User: The target is bacterial thioredoxin: MAEIVVTKENFDDEVRNYKGKVLLDLWAGWCGPCMMLAPIVEEIADEYDGEIKVGKINVDEQPELAMAFRAESIPMLVFVKDGVIQKTAVGYRPKEDILDMIGL

The starting nanobody, numbered sequentially along its chain, is: EVQLVESGGGLVQPGRSLTLSCAASGFTVQTNNMGWYRQAPGKQRELVAAIIFRLLMLADSVKGRFTISRDNAKNSIYLQMNSLRPEDTALYYCAAKDGPLSDFDYWGQGTQVTVSS

Co-folded model of the target and the binder:
């Protein structure tokens, strides 16, 4: 499954009202650790297609979402299931830690 | 000026239900993160439930028993507490934040919930 660009306009359809698991990746182009995390998140999106939806939130383009999630440090991962936040994590982490976070 | 006013607390028997209300004035609940916190005697204040943007967050200890909701028309949030237990006894606070770029933290004065067996 391709990663989804999440905006305040599509948030309800792609995240809030989505039945299933969503992994949100809050990132910015100036963020080195975010660039290191990006291929890991992409790999998860490809390998676990149908088991998790991966959404990318660019904090420079989506300041309202960044503020709402208290993205004080990026990268930030938010695990959501059926519209309910399950876990959050800040900073780079290896693939195995992300899989444990989302129960895969 | 921002005000958060909690109501609905009281003394209840274990296994019963209670609904807490929080009326906000001076800001809009629709566009802000809001939540319920509680503090039991001798313990630190802990998050019970929150609305983050348009998503819900619940503490593990209350999942399946409590729900949080928002009524934008009444500028209020609610905490529905079902299957209450003695360990839910605490002073319950409504809280709001303006986001991570703001030093604003708003708290109500709290409403007492006592679950006596």
């Amino acid at each position: 499954m391709a990663e989804i660009v999440v905006t305040k306009e599509n948030f309800d359809d792609e995240v809030r009202n989505y039945k299933g698991k969503v992994l949100l990746d809050l990132w910015a182009g100036w963020c080195g650790p975010c660039m290191m995390l990006a291929p890991i998140v992409e790999e998860i999106a490809d390998e676990y297609d149908g088991e998790i939806k991966v959404g990318k939130i660019n904090v420079d383009e989506q300041p309202e979402l960044a503020m709402a999630f208290r993205a004080e440090s990026i990268p930030m991962l938010v695990f959501v299931k059926d519209g309910v936040i399950q876990k959050t994590a800040v900073g780079y982490r290896p693939k195995e830690d992300i899989l444990d976070m989302i129960g895969l | 000026e921002v005000q958060l006013v909690e109501s609905g607390g009281g003394l209840v028997q274990p296994g019963r239900s209670l609904t807490l209300s929080c009326a906000a004035s001076g800001f809009t609940v629709q566009t802000n993160n809001m939540g319920w916190y509680r503090q039991a005697p001798g313990k630190q204040r802990e998050l019970v439930a929150a609305i983050i943007f348009r998503l819900l967050m619940l503490a593990d200890s209350v999942k399946g028993r409590f729900t949080i909701s928002r009524d934008n028309a009444k500028n209020s949030i609610y905490l529905q507490m079902n299957s209450l237990r003695p360990e839910d006894t605490a002073l319950y606070y409504c809280a709001a934040k303006d986001g991570p770029l703001s030093d604003f933290d708003y708290w109500g004065q709290g409403t007492q919930v006592t679950v006596s067996s």

Reply: The structures here are computed rather than measured, so read every effect on binding as a prediction.

User: True or false: compared with the starting design, the binder swaps Phe53Tyr and Arg54Thr change predicted binding very little.

Reply: False; predicted binding improves. In CDR2, Tyr53 keeps the old ring's packing against target Phe11, Leu65 and Ala68, though not Glu64. Thr54 replaces a salt bridge to target Asp12 with a hydrogen bond and leaves Phe11, while retaining the packing and backbone hydrogen bond with Arg16. Either swap could account for the gain, and both carry forward.

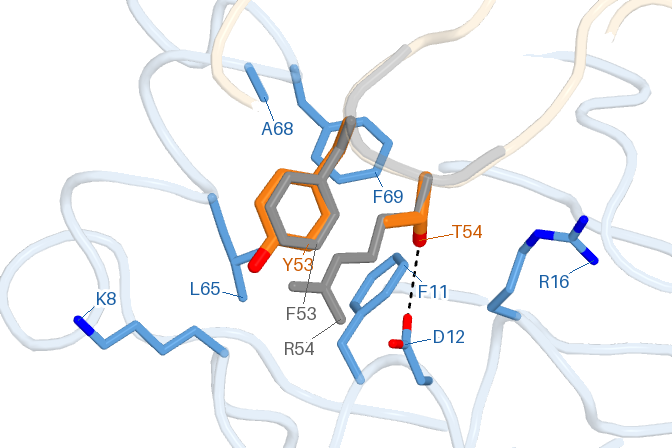
Phe53Tyr and Arg54Thr, with old side chains in gray, new ones in orange, and target residues including Phe11, Asp12, Arg16 and Leu65 in blue. The close-ups each come from a single predicted structure, whose polar contacts are dashed; the description keeps to bonds found in a majority of the models.

User: What happens to predicted affinity when Thr54Tyr and Leu101Lys are introduced?

Reply: It falls, so neither swap is kept. Tyr54 still rests against target Arg16 but loses the hydrogen bonds to Asp12 and Arg16, a plausible cost. In CDR3, position 101 merely trades a glancing contact with target Arg70 for one with Glu72.

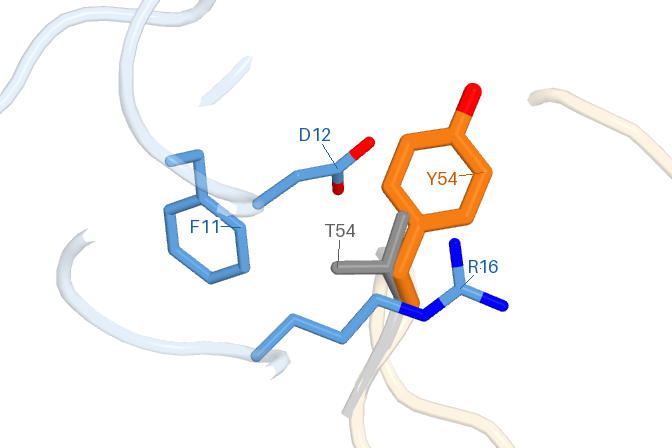
Thr54Tyr beside target Phe11, Asp12 and Arg16.

User: Is the interaction likely to be reinforced by Leu55Ile and Ser102Ile?

Reply: No, it is predicted to weaken, and the variant is dropped. Binder Leu55 nestles among target Phe11, Val15, Arg16, Phe69, Val80, Gly83 and Ile85. Isoleucine branches closer to the backbone and misses Val15, so it may fill this largely hydrophobic pocket less well. Binder position 102 makes no stable contact either way, though it could act indirectly.

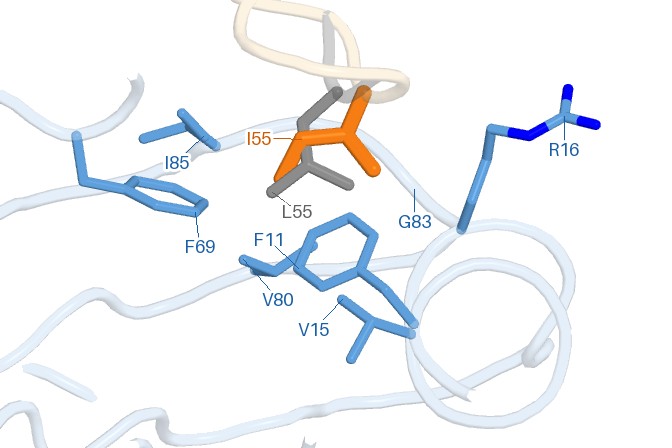
Leu55Ile among target residues including Phe11, Val15, Phe69 and Ile85.

User: Ile52Val with Leu58Thr would impair recognition of the target. True?

Reply: True, modeled recognition suffers, and both are set aside. Val52 touches target Phe69 and Ile85 just as isoleucine does, and binder position 58 has no lasting contact before or after. The contacts do not explain the decline.

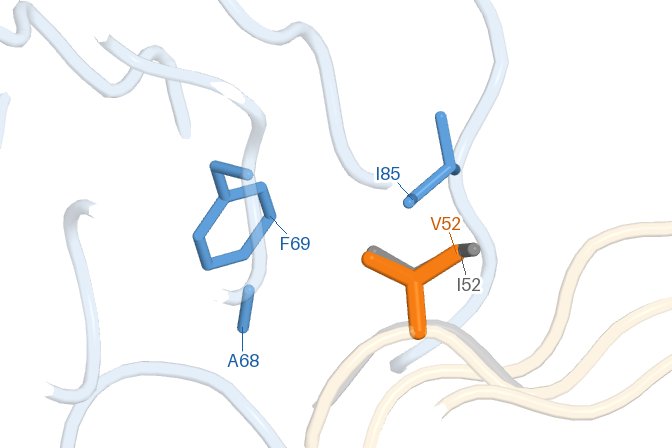
Ile52Val next to target Ala68, Phe69 and Ile85.

User: True or false: against the best design so far, Tyr53Arg and Ser102Gly make little difference.

Reply: False; predicted binding deteriorates sharply, and neither stays. The variant cannot be placed reliably on the target, so its contacts are unknown. Binder Tyr53 covers target Phe11, Leu65 and Ala68, a nonpolar patch that probably suits an aromatic ring better than a charged arginine. Binder Ser102 has no regular partner to lose, but glycine could loosen its loop.

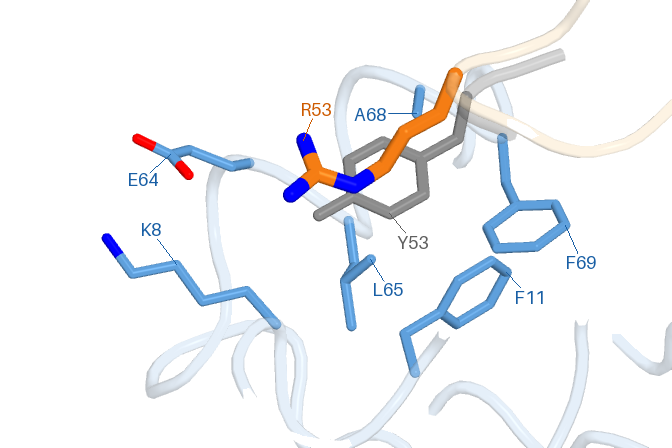
Tyr53Arg with target residues including Phe11, Leu65 and Ala68.

User: How does affinity respond to Gly99Leu and Leu101Glu?

Reply: Predicted affinity rises, making this the best design so far. Neither new CDR3 residue holds a contact with the target, and the light touch of binder Leu101 on target Arg70 disappears, so contacts leave the gain unexplained. Replacing glycine might restrain the loop, but that is conjecture.

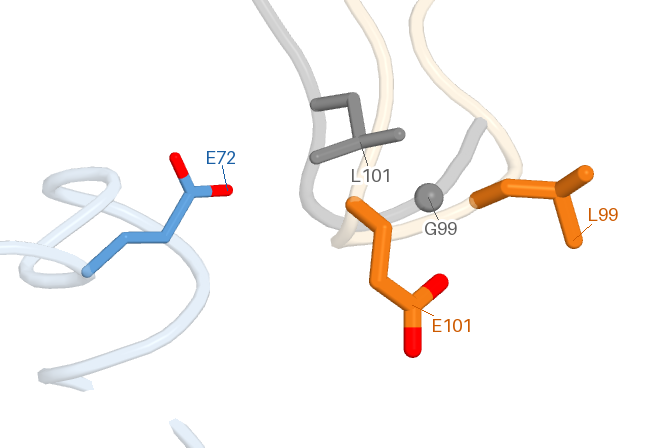
Gly99Leu and Leu101Glu shown with target Glu72.

User: Is Met57Gln likely to strengthen the interaction?

Reply: No, the prediction leaves it about as it is, so Met57 stays. This CDR2 methionine leans on target Ile85, whereas the more polar glutamine finds no consistent partner. That particular contact appears dispensable.

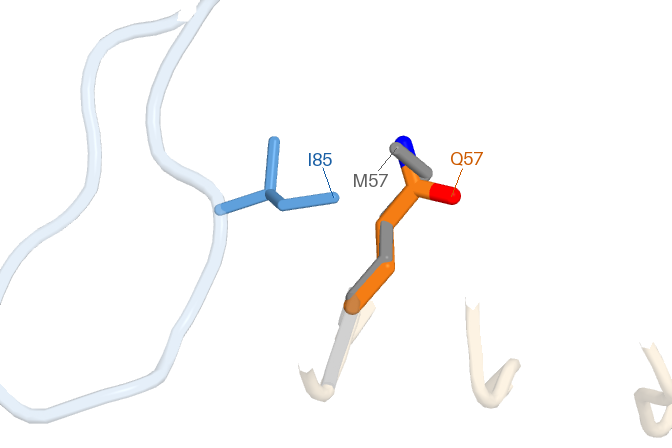
Met57Gln beside target Ile85.

User: Asn33His together with Leu56Phe would impair recognition. True?

Reply: True, and the predicted loss is large, so both are discarded. In the best design so far, Asn33 in CDR1 hydrogen-bonds to the backbone of target Ala68, while binder Leu56 pairs backbone to backbone with target Gly83 and Ile85. Bulkier rings might disturb these bonds, but the variant has no dependable bound structure to show it.

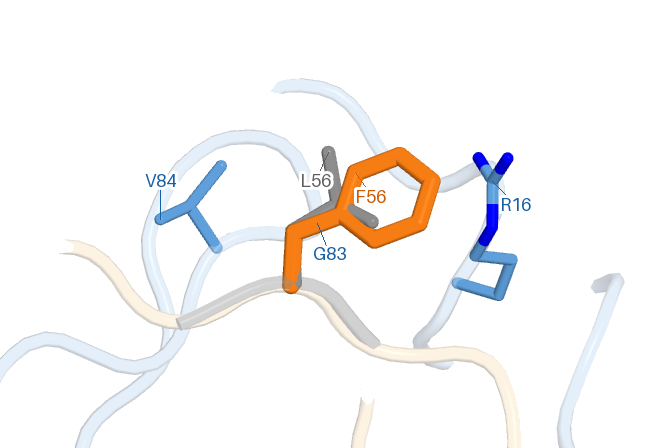
Leu56Phe near target Arg16, Gly83 and Val84.

User: True or false: Thr54Asn and Ser102Arg leave binding nearly unchanged.

Reply: False; computed binding worsens, and the pair is not kept. Asn54 preserves threonine's hydrogen bonds to target Asp12 and Arg16 and its packing against Arg16. Binder Arg102 adds only a graze of target Glu72. No lost contact accounts for the result.

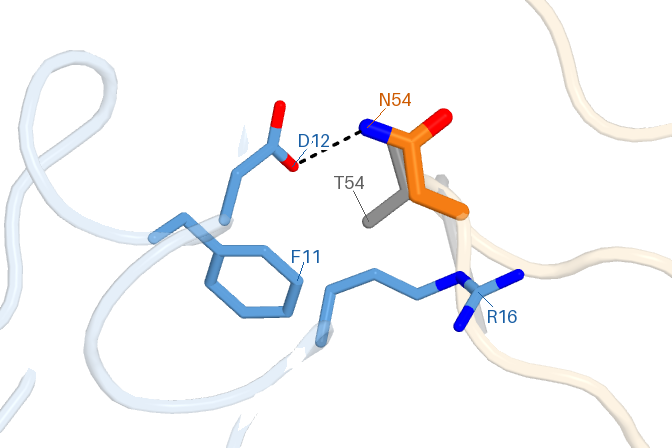
Thr54Asn with target Phe11, Asp12 and Arg16.

User: What happens to affinity with Tyr53Arg and Leu56Gln?

Reply: It is predicted to fall steeply, so the variant is dropped. No trustworthy binding arrangement emerges. Both variants containing Arg53 fare this way, which suggests that the binder needs its ring against target Phe11, Leu65 and Ala68, although neither isolates the swap. Whether Gln56 keeps the backbone bonds to target Gly83 and Ile85 is unknown.

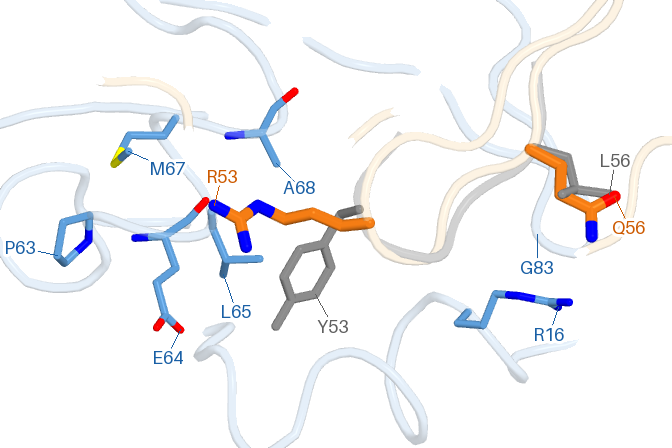
Tyr53Arg and Leu56Gln, with the variant laid onto the earlier design's pose, near target residues including Arg16, Leu65, Ala68 and Gly83.

User: Is the interaction likely to be reinforced by Asn33Leu alone?

Reply: No, it is predicted to be severely undermined, and Asn33 stays. The variant has no clear placement on the target. Leucine is close to asparagine in size, but its side chain cannot hydrogen-bond to the backbone of target Ala68. With nothing else changed, the likely lesson is that this binder position needs its polar amide.

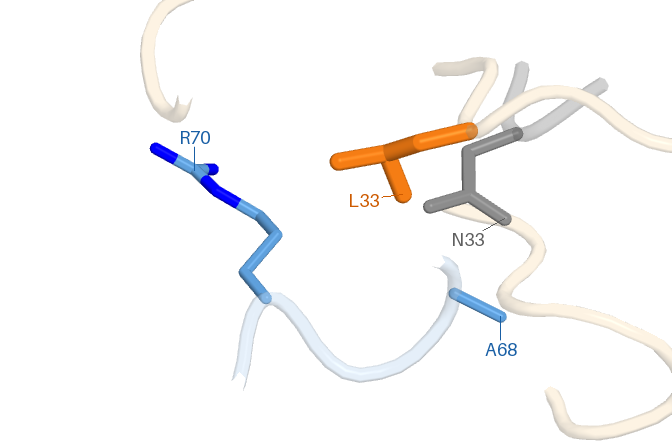
Asn33Leu beside target Ala68 and Arg70.

User: Met57Gly would impair recognition. True?

Reply: True, modeled recognition is far poorer, and the swap is rejected. Glycine gives up the contact with target Ile85, but so does glutamine, at no evident cost. The difference may lie in glycine's flexibility, which could unsettle the binder's backbone right beside Leu56 and its hydrogen bonds to the target.

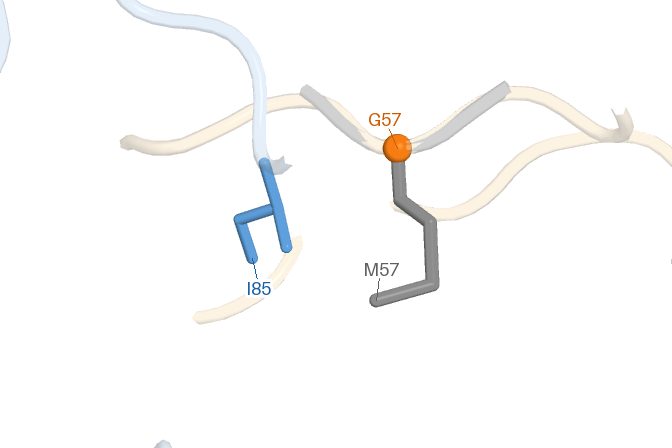
Met57Gly next to target Ile85.

User: True or false: Thr54Tyr on its own changes binding very little.

Reply: False; predicted binding deteriorates greatly, so Thr54 remains. Tyrosine again lies against target Arg16 without the hydrogen bonds to Asp12 and Arg16, and this time no second swap shares the blame. Its hydroxyl sits at the far end of a large ring, probably too far out to stand in for threonine's.

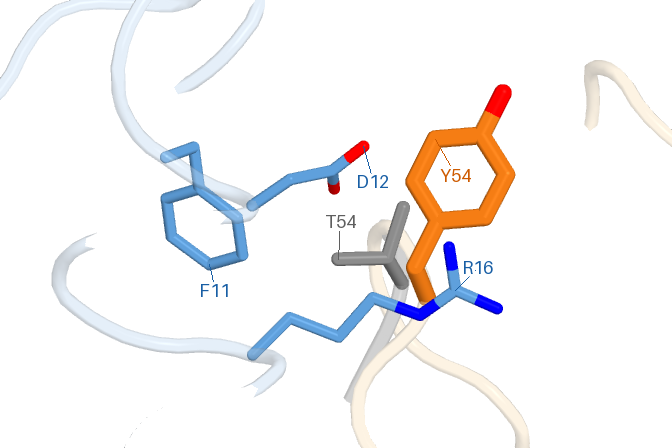
Thr54Tyr with target Phe11, Asp12 and Arg16.

User: What do Asp98Pro and Pro100Ser do to affinity?

Reply: Computed affinity rises, and both join the best design so far. Pro98 brushes target Met67 and Arg70, where aspartate has no stable contact, while Ser100 touches Met67 more lightly than the proline it replaces. Their neighbors gain packing: binder Leu99 against target Ala68, and binder Glu101 against target Met67. Together the swaps may reshape CDR3 to lie better along this target helix.

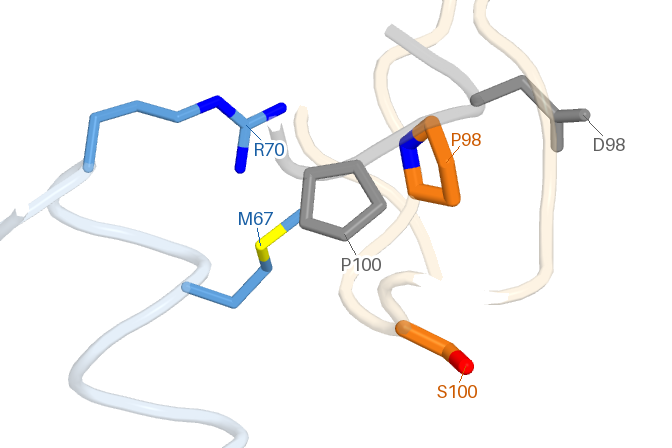
Asp98Pro and Pro100Ser near target Met67 and Arg70.

User: Are Asn33Ile and Met57Val likely to reinforce the interaction?

Reply: No, it is expected to be much weaker, and neither carries forward. Ile33 rests against target Arg70, abandoning asparagine's hydrogen bond and packing with Ala68. Val57 still meets target Ile85. Elsewhere, binder Lys63 gains a hydrogen bond to target Gln86, and binder Glu101 loses its packing against target Met67. Given the Asn33Leu result, position 33 is the likelier cause.

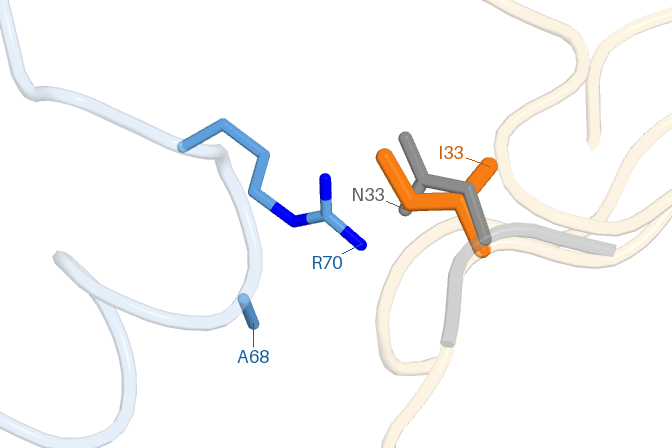
Asn33Ile by target Ala68 and Arg70, with the old binder laid onto the new pose.

User: Glu101Pro would impair recognition. True?

Reply: Not true; recognition is predicted to improve, and Pro101 is kept. Proline only skims target Met67, which glutamate packs against, so added contact at this position is not the explanation. Its ring restricts the backbone and may hold CDR3 in a favorable shape.

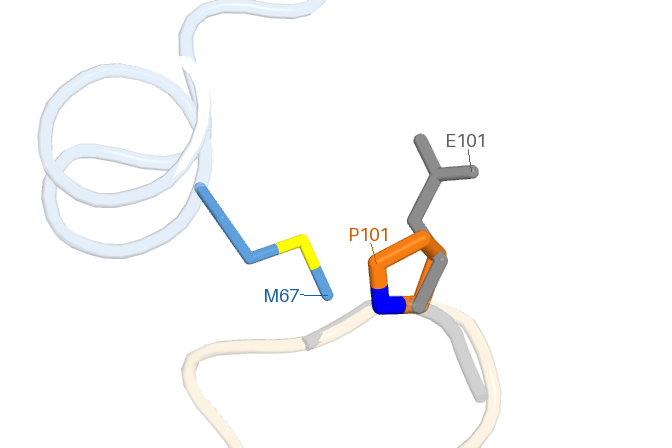
Glu101Pro beside target Met67.

User: True or false: Asn33Ile and Leu99Asn hardly alter binding relative to the best design so far.

Reply: False; modeled binding is far worse, and both are dropped. Ile33 again exchanges the hydrogen bond and packing at target Ala68 for contact with Arg70. Binder Leu99, by now settled against target Glu64 and Ala68, becomes a polar residue that only grazes Arg70. Both losses along the helix could contribute.

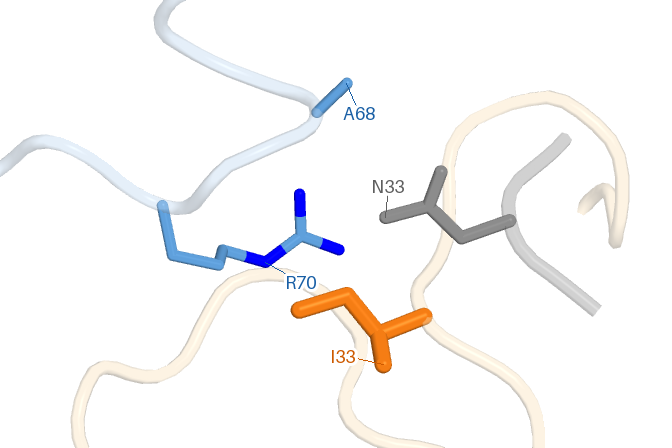
Asn33Ile with target Ala68 and Arg70.

User: What happens to affinity when Ile52Arg and Leu99Asn are introduced?

Reply: Predicted affinity drops sharply, so neither is adopted. Arg52 keeps contact with target Ile85 but loses Phe69, and Asn99 keeps target Ala68 but loses Glu64. Placing a charge at the hydrophobic Phe69 and Ile85 surface is probably costly, though the two effects cannot be separated.

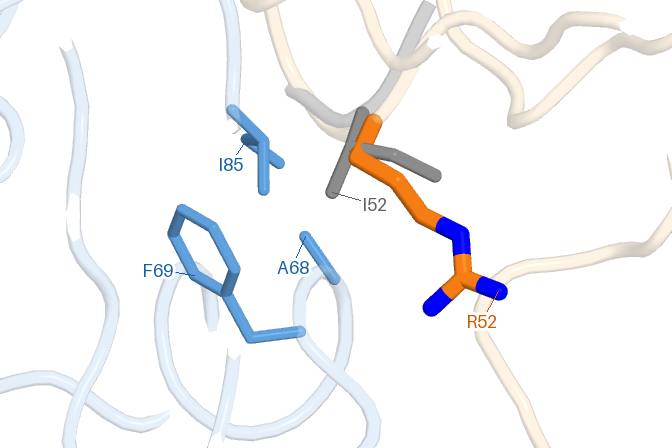
Ile52Arg near target Ala68, Phe69 and Ile85.

User: Which design is best overall?

Reply: It is the one carrying Phe53Tyr, Arg54Thr, Asp98Pro, Gly99Leu, Pro100Ser and Leu101Pro, the last reached by way of glutamate. It is predicted to bind far better than the starting nanobody, and its interface is modeled with confidence.

Its sequence is: EVQLVESGGGLVQPGRSLTLSCAASGFTVQTNNMGWYRQAPGKQRELVAAIIYTLLMLADSVKGRFTISRDNAKNSIYLQMNSLRPEDTALYYCAAKPLSPSDFDYWGQGTQVTVSS

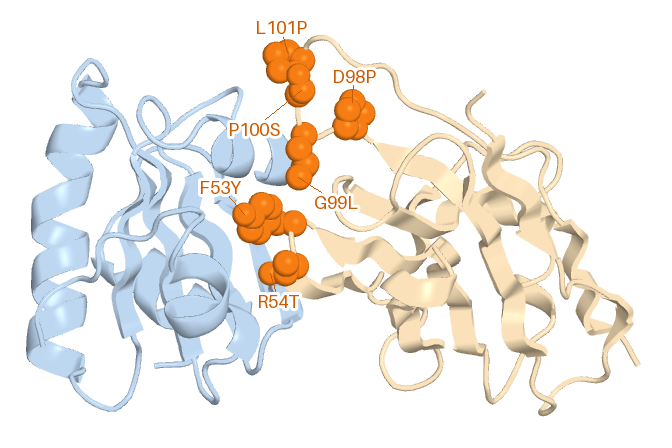
The whole final complex, with the target in pale blue, the binder in pale orange and side chains that differ from the start as orange spheres.

User: What does this target want from a binder?

Reply: The predictions favor a mostly hydrophobic CDR2 positioned by hydrogen bonds. Binder Ile52 covers target Phe69 and Ile85, aromatic Tyr53 lies over target Phe11, Glu64, Leu65 and Ala68, and binder Leu55 reaches into the pocket containing target Val15 and Val80. Small, polar Thr54 bonds to target Asp12 and Arg16, and the backbone of binder Leu56 pairs with target Gly83 and Ile85. Binder position 57 accepts methionine or glutamine.

Outside CDR2, they favor binder Asn33 for its hydrogen bond to the backbone of target Ala68. In CDR3, Pro98 makes a backbone hydrogen bond to target Arg70, Leu99 rests on target Glu64 and Ala68, and binder Pro101 may help through loop shape.

The clearest things to avoid in the binder, each predicted to be costly alone, are leucine at 33, tyrosine at 54 and glycine at 57. Paired swaps also argue, less directly, against histidine or isoleucine at 33, arginine at 52 or 53, and asparagine at 99. Even the conservative Ile52Val and Leu55Ile appear in variants with weaker predicted binding, so shape may matter here as well as hydrophobicity.